# Reading a nanobody interface with a urease-associated protein

The target is a urease-associated protein, or possibly one domain of it.

Target sequence: MLALRPNCEYCDRDLPPDSPDARICSYECTFCADCVETVLFDVCPNCGGGFVPRPIRPSTERRPGVSLARQPASDERVRLKYGRSEVAAFVRAVRDIPPQAGSASRRAPAISPTGRDESSRAARAAAE

Starting nanobody (both chains are numbered sequentially): EVQLVESGGGLVQAGGSLRLSCVASGIDIGRYEVAWYRQPPGNERDWVATILRDRLNYADSVKGRFTVSRDNAKNTLYLQMNSLEPEDTATYYCWDSAYNIWGQGTLVTVSS

Nothing here is measured: all structures and binding effects are computed predictions.

## CDR2 and its neighbouring loops

Is the design carrying Thr50 to Gln a downgrade from the starting binder, our first incumbent?

Prediction: Yes, a downgrade. Thr50, in CDR2, only grazes target Arg84, and with Gln the model cannot place the binder reliably. So light a contact explains little, though the longer side chain may not fit.

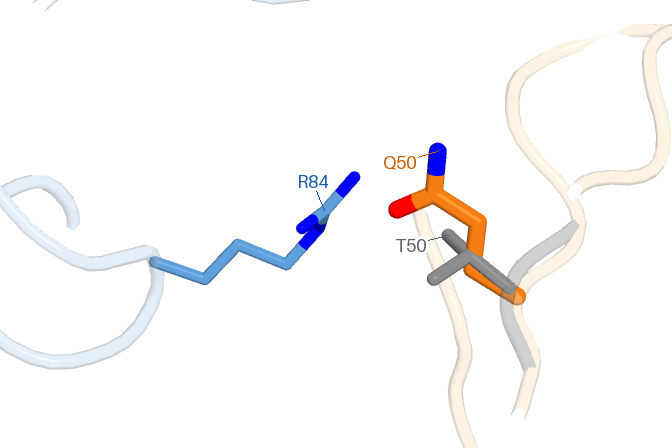
Thr50 to Gln on the earlier pose near target Arg84, with the old side chain gray, the new one orange and the target's residues blue. Each close-up shows one of several predicted models, with close polar atoms joined by dashes; the text follows the consensus of the predictions, so the two can differ.

Are Arg53 to Ser and Tyr99 to Met together harmful or helpful?

Prediction: Harmful, apparently. Arg53, in CDR2, forms salt bridges with target Asp34 and Glu37 and rests against target Thr38. Tyr99, in CDR3, just brushes target Arg92. No dependable pose emerges. Losing a positive charge beside two acids is a plausible cause, but neither mutation is tested alone.

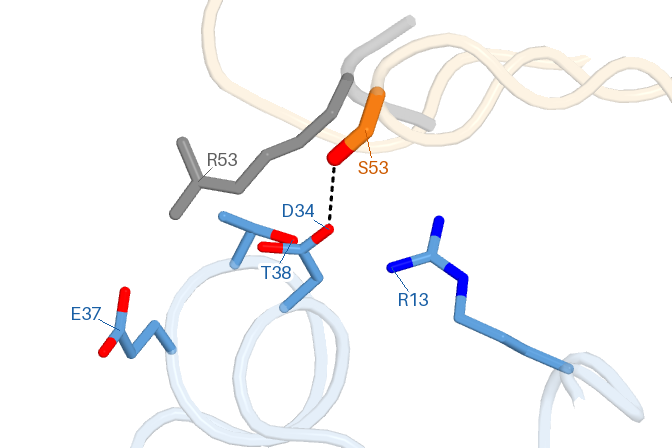
Arg53 to Ser, with target Arg13, Asp34, Glu37 and Thr38.

Would Arg31 to Leu, Arg55 to Val, Ala98 to Trp and Tyr99 to Gln disrupt binding?

Prediction: Yes, binding is disrupted. In the incumbent, Arg55 pairs with target Asp34 but also lies against the like-charged target Arg13. The backbone of Ala98 hydrogen-bonds to target Arg92, while Arg31 and Tyr99 make only glancing contacts. The new pose is uncertain, and blame cannot be divided among the mutations.

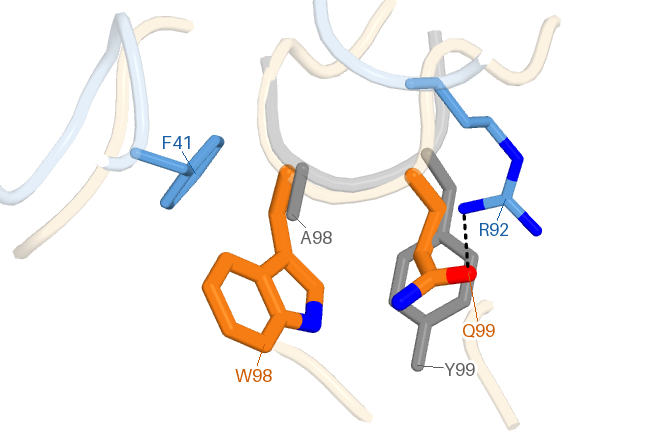
Ala98 to Trp and Tyr99 to Gln, with target Phe41 and Arg92.

Do Arg53 to Asn and Ala98 to Glu favour binding or disfavour it?

Prediction: They strongly disfavour it, leaving no reliable pose. Like Ser, neutral Asn cannot replace Arg53's salt bridges to the target's acids. The added charge at binder position 98 may also contribute.

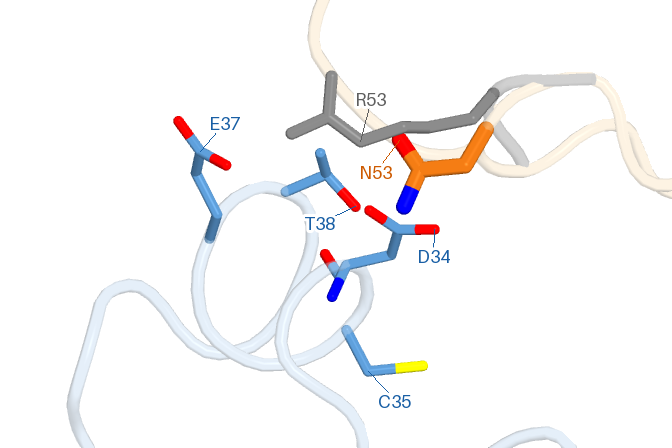
Arg53 to Asn on the earlier pose, with target Asp34, Glu37 and Thr38.

## CDR3 and the target helix around Ser85

Is the Ala98 to Asp design predicted to bind more strongly?

Prediction: No, it appears to bind much more weakly. Ala98 reaches target Arg92 through its backbone, and an acid might seem a natural partner for that arginine. Yet the model finds no convincing pose. Perhaps a carboxylate here loses its water without reaching a compensating charge, which would fit the Glu design too.

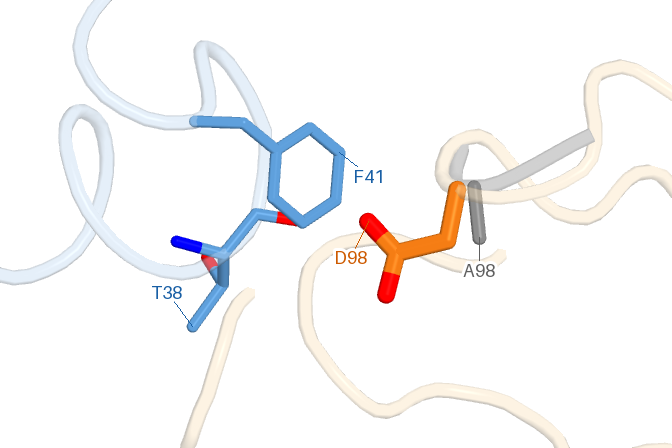
Ala98 to Asp on the earlier pose, with target Thr38 and Phe41.

Suppose Asn100 to Tyr were introduced. What would happen to binding?

Prediction: It would probably weaken sharply. Asn100 hydrogen-bonds to both the side chain and backbone of target Ser85, and nestles against that residue and target Ala88. With Tyr, the pose becomes unreliable. A bulky ring probably cannot reproduce the small amide's close polar fit.

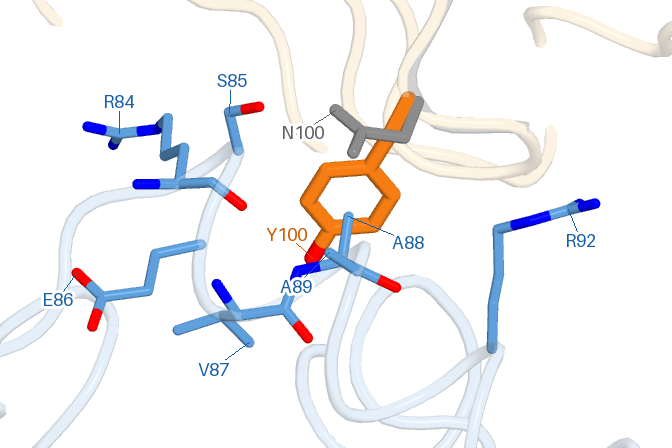
Asn100 to Tyr on the earlier pose, with target Ser85, Ala88 and Arg92.

Should Tyr99 to Asp with Asn100 to Leu be considered a downgrade?

Prediction: Yes, a large one, again without a trustworthy pose. Leu is close to Asn in size but has no side-chain group to hydrogen-bond with target Ser85. This suggests that polarity matters at position 100, although Asp99, which replaces a faint contact with target Arg92, could share the blame.

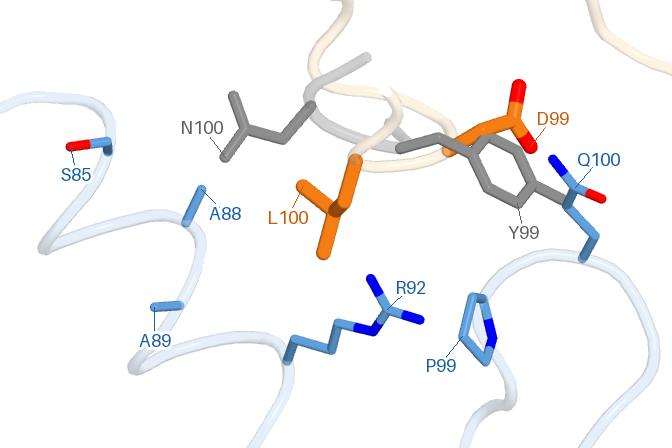
Asn100 to Leu and Tyr99 to Asp, with target Ser85, Ala88 and Arg92.

## The patch around target Tyr10 and Asp34

Is Leu52 to Ile harmful or helpful?

Prediction: Helpful, apparently. Leu52, in CDR2, lies against target Asp34. As the pose shifts, Ile keeps that contact and adds target Tyr10 and Cys35. Both side chains are hydrophobic and equal in size, so the gain probably comes from shape. This design replaces the starting binder as incumbent.

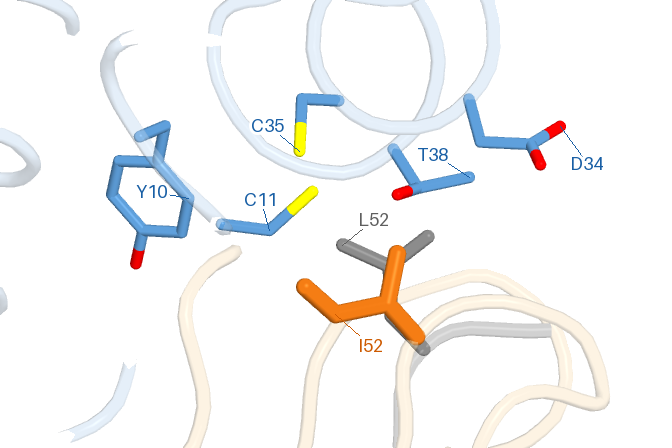
Leu52 to Ile, with the old binder laid onto the new pose beside target Tyr10, Asp34 and Cys35.

Would Glu33 to Phe, Tyr58 to Lys and Ala98 to Gly disrupt binding?

Prediction: Yes, severely, and no credible pose remains. Glu33, in CDR1, hydrogen-bonds to target Tyr10, touches target Val39 and forms a salt bridge with target Arg84. Phe can make neither polar bond. Tyr58 has no stable target contact and Ala98 now makes only slight ones, so losing Glu33 is the likeliest cause, though it is not isolated.

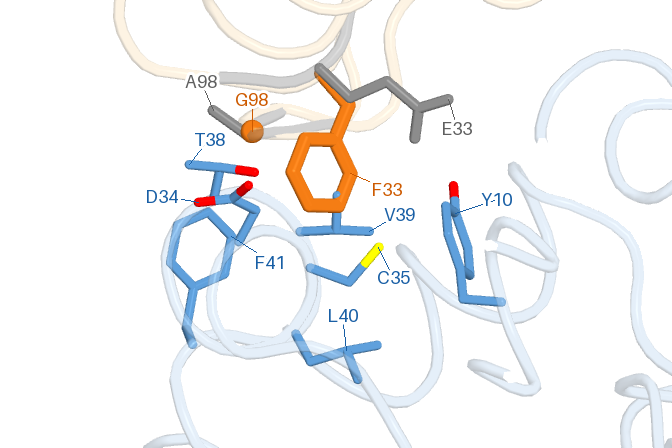
Glu33 to Phe and Ala98 to Gly on the earlier pose, with target Tyr10, Val39 and Phe41.

Do Glu33 to Arg, Thr50 to Asn, Ile52 to Arg and Tyr99 to Phe favour binding or disfavour it?

Prediction: They disfavour it heavily, and the binder's placement becomes uncertain. In the incumbent, both Glu33 and Thr50 bond to target Arg84. Arg33 would turn attraction into repulsion, while Arg52 would put a charge where Ile packs against target Tyr10 and Cys35. Tyr99 gives up little contact. Several mutations could be responsible.

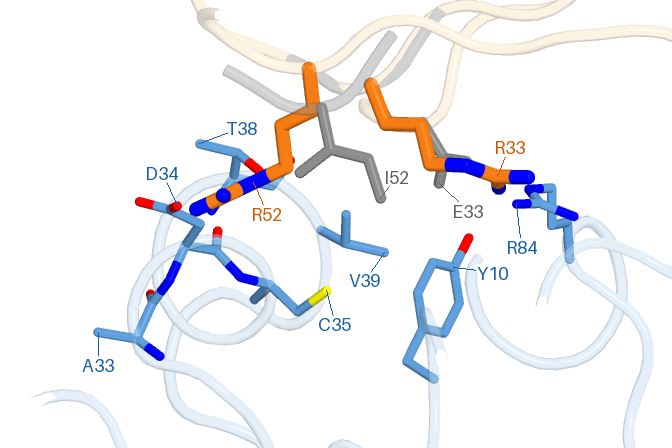
Glu33 to Arg and Ile52 to Arg on the earlier pose, with target Tyr10, Asp34 and Arg84.

Is the design with Thr50 to Ser, Ile52 to Met and Ala98 to Trp predicted to bind more strongly?

Prediction: Yes, it appears to. The pose shifts, and Trp98 lies against target Phe41 and Arg95, where Ala offered little surface. Met52 keeps Ile's contacts and adds target Thr38. Meanwhile, Ser50 loses Thr's hydrogen bond to target Arg84, and Arg53 stops packing against target Asp34.

Added packing may outweigh these losses. Trp98 also appeared in an unsuccessful combination, so context matters. All three mutations pass into the new incumbent.

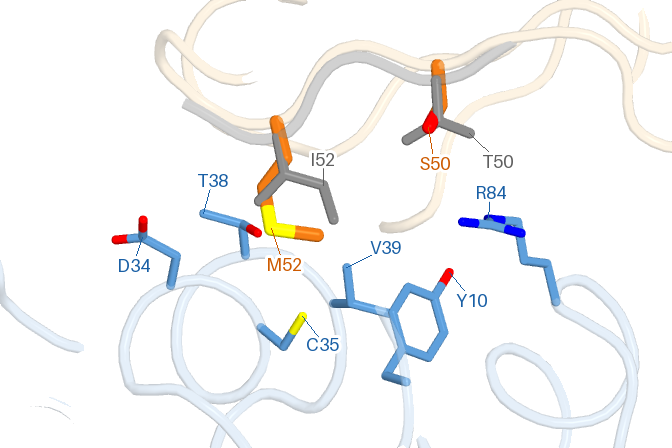
Ile52 to Met and Thr50 to Ser, with the old binder laid onto the new pose near target Tyr10, Thr38 and Arg84.

## CDR1 and the surface around target Phe41

Suppose Tyr32 to Phe were introduced. What would happen to binding?

Prediction: It would likely improve. The ring keeps its contact with target Phe41 and, in a shifted pose, also meets target Pro113. Trp98 reaches that proline too, binder Asp28 forms a backbone-to-backbone hydrogen bond with it, and Trp95 gains contact with target Ser85. Removing the hydroxyl may let the ring settle among nonpolar neighbours. Phe32 is kept.

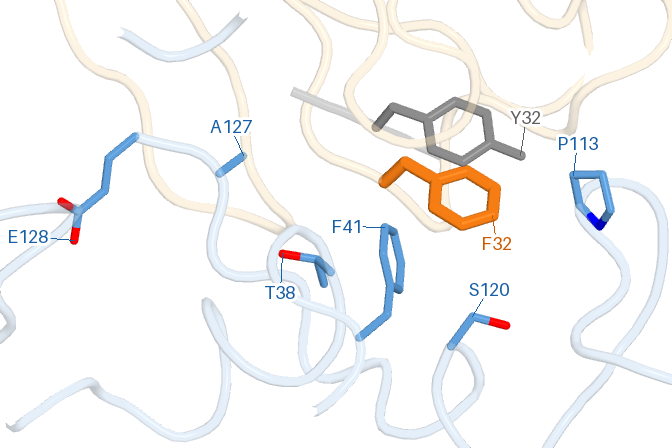
Tyr32 to Phe, with target Phe41 and Pro113.

Is Arg31 to Lys with Met52 to Ile a downgrade from the incumbent?

Prediction: No, an upgrade. By now Arg31 forms a salt bridge with target Asp117, touches target Gly115 and hydrogen-bonds to the backbone of target Ser112. Lys keeps these contacts and adds a bond to the Gly115 backbone, while Ile52 gives up target Thr38. The extra bond may help, but packing also changes elsewhere, so neither mutation earns sole credit. Both carry forward.

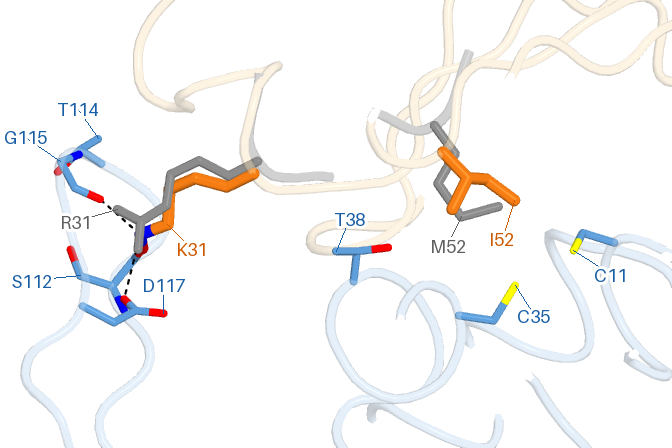
Arg31 to Lys and Met52 to Ile, with target Thr38, Ser112, Gly115 and Asp117.

## Across the three binding loops

Are Ile27 to Leu, Ile52 to Thr, Arg55 to Tyr and Trp95 to Phe harmful or helpful?

Prediction: Very harmful, apparently. Thr52 trades packing against target Tyr10, Asp34 and Cys35 for a hydrogen bond to Asp34. Tyr55 still touches target Arg13 but loses the salt bridge, Phe95 loses target Arg84, and Leu27 loses a faint contact near target Pro113.

The pose shifts, bringing binder Asp54 close to the like-charged target Asp34 and breaking the bonds from Asp28 and Lys31 to target Pro113 and Ser112. New hydrogen bonds to target Asp34 seem insufficient compensation.

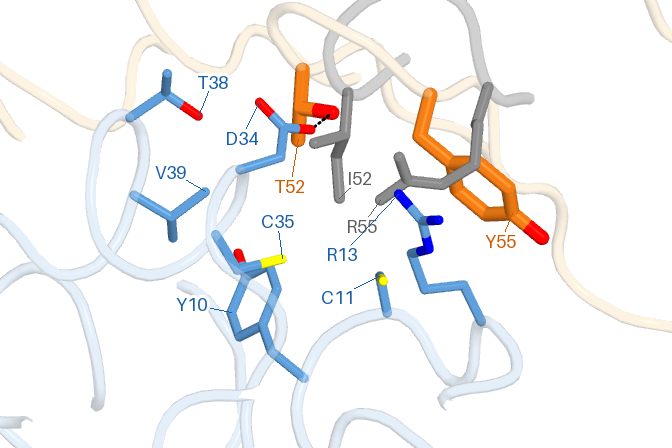
Arg55 to Tyr and Ile52 to Thr, with target Tyr10, Arg13, Asp34 and Cys35.

Would Gly30 to Glu, Val34 to Met, Arg55 to Tyr and Tyr99 to Thr disrupt binding?

Prediction: No, they enhance it. Tyr55 rests against target Cys11 and Arg13, giving up the salt bridge to target Asp34 but removing a like-charge pairing. Thr99 exchanges contact with target Pro113 for a backbone hydrogen bond to target Arg92. Binder positions 30 and 34 have no lasting target contact before or after.

Elsewhere, Ser50 bonds to target Arg84 and Asn57 to the target Cys11 backbone, though Lys31, Ile52 and Trp95 each lose a contact. Tyr55 also featured in the previous design, so credit belongs to the combination, which becomes the incumbent.

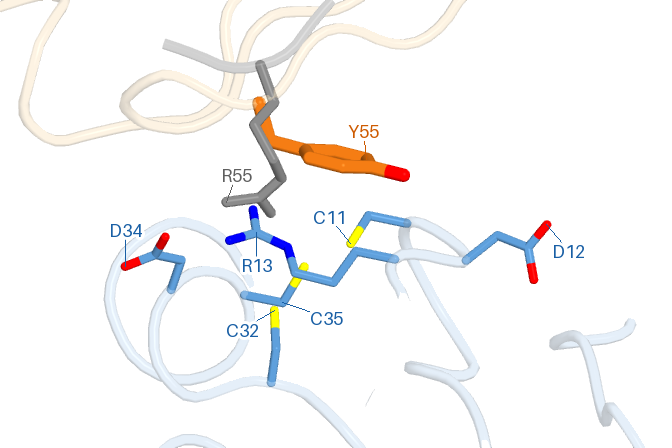
Arg55 to Tyr, with target Cys11, Arg13 and Asp34.

Do Glu33 to Arg and Ser97 to Ile favour binding or disfavour it?

Prediction: They strongly disfavour it, with no reliable pose. Arg33 again replaces the acidic partner of target Arg84 with a like charge. Ile97 lacks the hydroxyl with which Ser can hydrogen-bond to the target Thr38 backbone, beside Val39. Either loss could matter, and the incumbent stands.

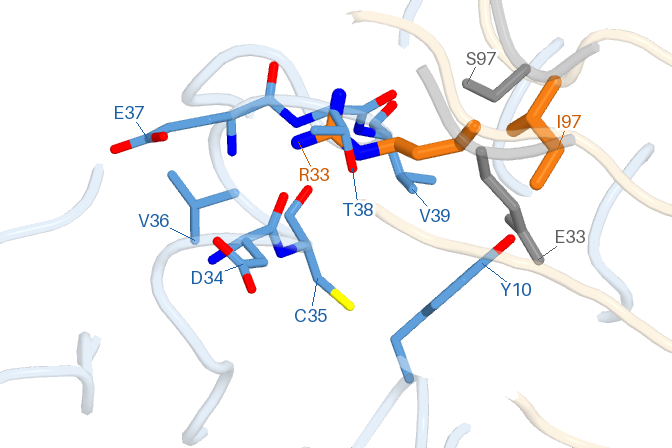
Glu33 to Arg and Ser97 to Ile on the earlier pose, with target Tyr10, Thr38 and Val39.

## What this target wants

The best design is the one that adds Glu30, Met34, Tyr55 and Thr99 to the earlier gains. Its modelled interface is confident, and it is predicted to bind far better than the start.

Final sequence: EVQLVESGGGLVQAGGSLRLSCVASGIDIEKFEMAWYRQPPGNERDWVASIIRDYLNYADSVKGRFTVSRDNAKNTLYLQMNSLEPEDTATYYCWDSWTNIWGQGTLVTVSS

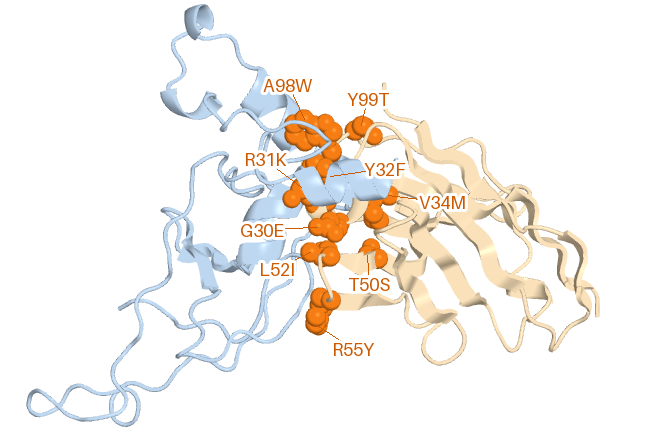
The final complex, with the target pale blue, the binder pale orange and side chains that differ from the start as orange spheres.

The predictions favour keeping the binder's polar anchors: Glu33 for target Tyr10 and Arg84, Arg53 for target Asp34 and Glu37, Ser97 for the target Thr38 backbone, and Asn100 for target Ser85. Every design replacing one fares worse, though only Asn100 is changed alone.

Around these anchors, they favour hydrophobic packing: Ile52 against target Tyr10, and Phe32 and Trp98 against target Phe41 and Pro113. Ile52 and Phe32 each help as single mutations. Trp98, Lys31 near target Gly115, Tyr55 beside target Arg13, and a small hydroxyl residue at position 50 are supported within combinations.

The predictions argue against acids at binder position 98, Gln at 50 and a bulky ring at 100. With less certainty, they also discourage a positive charge at 33 and polar or charged side chains at 52.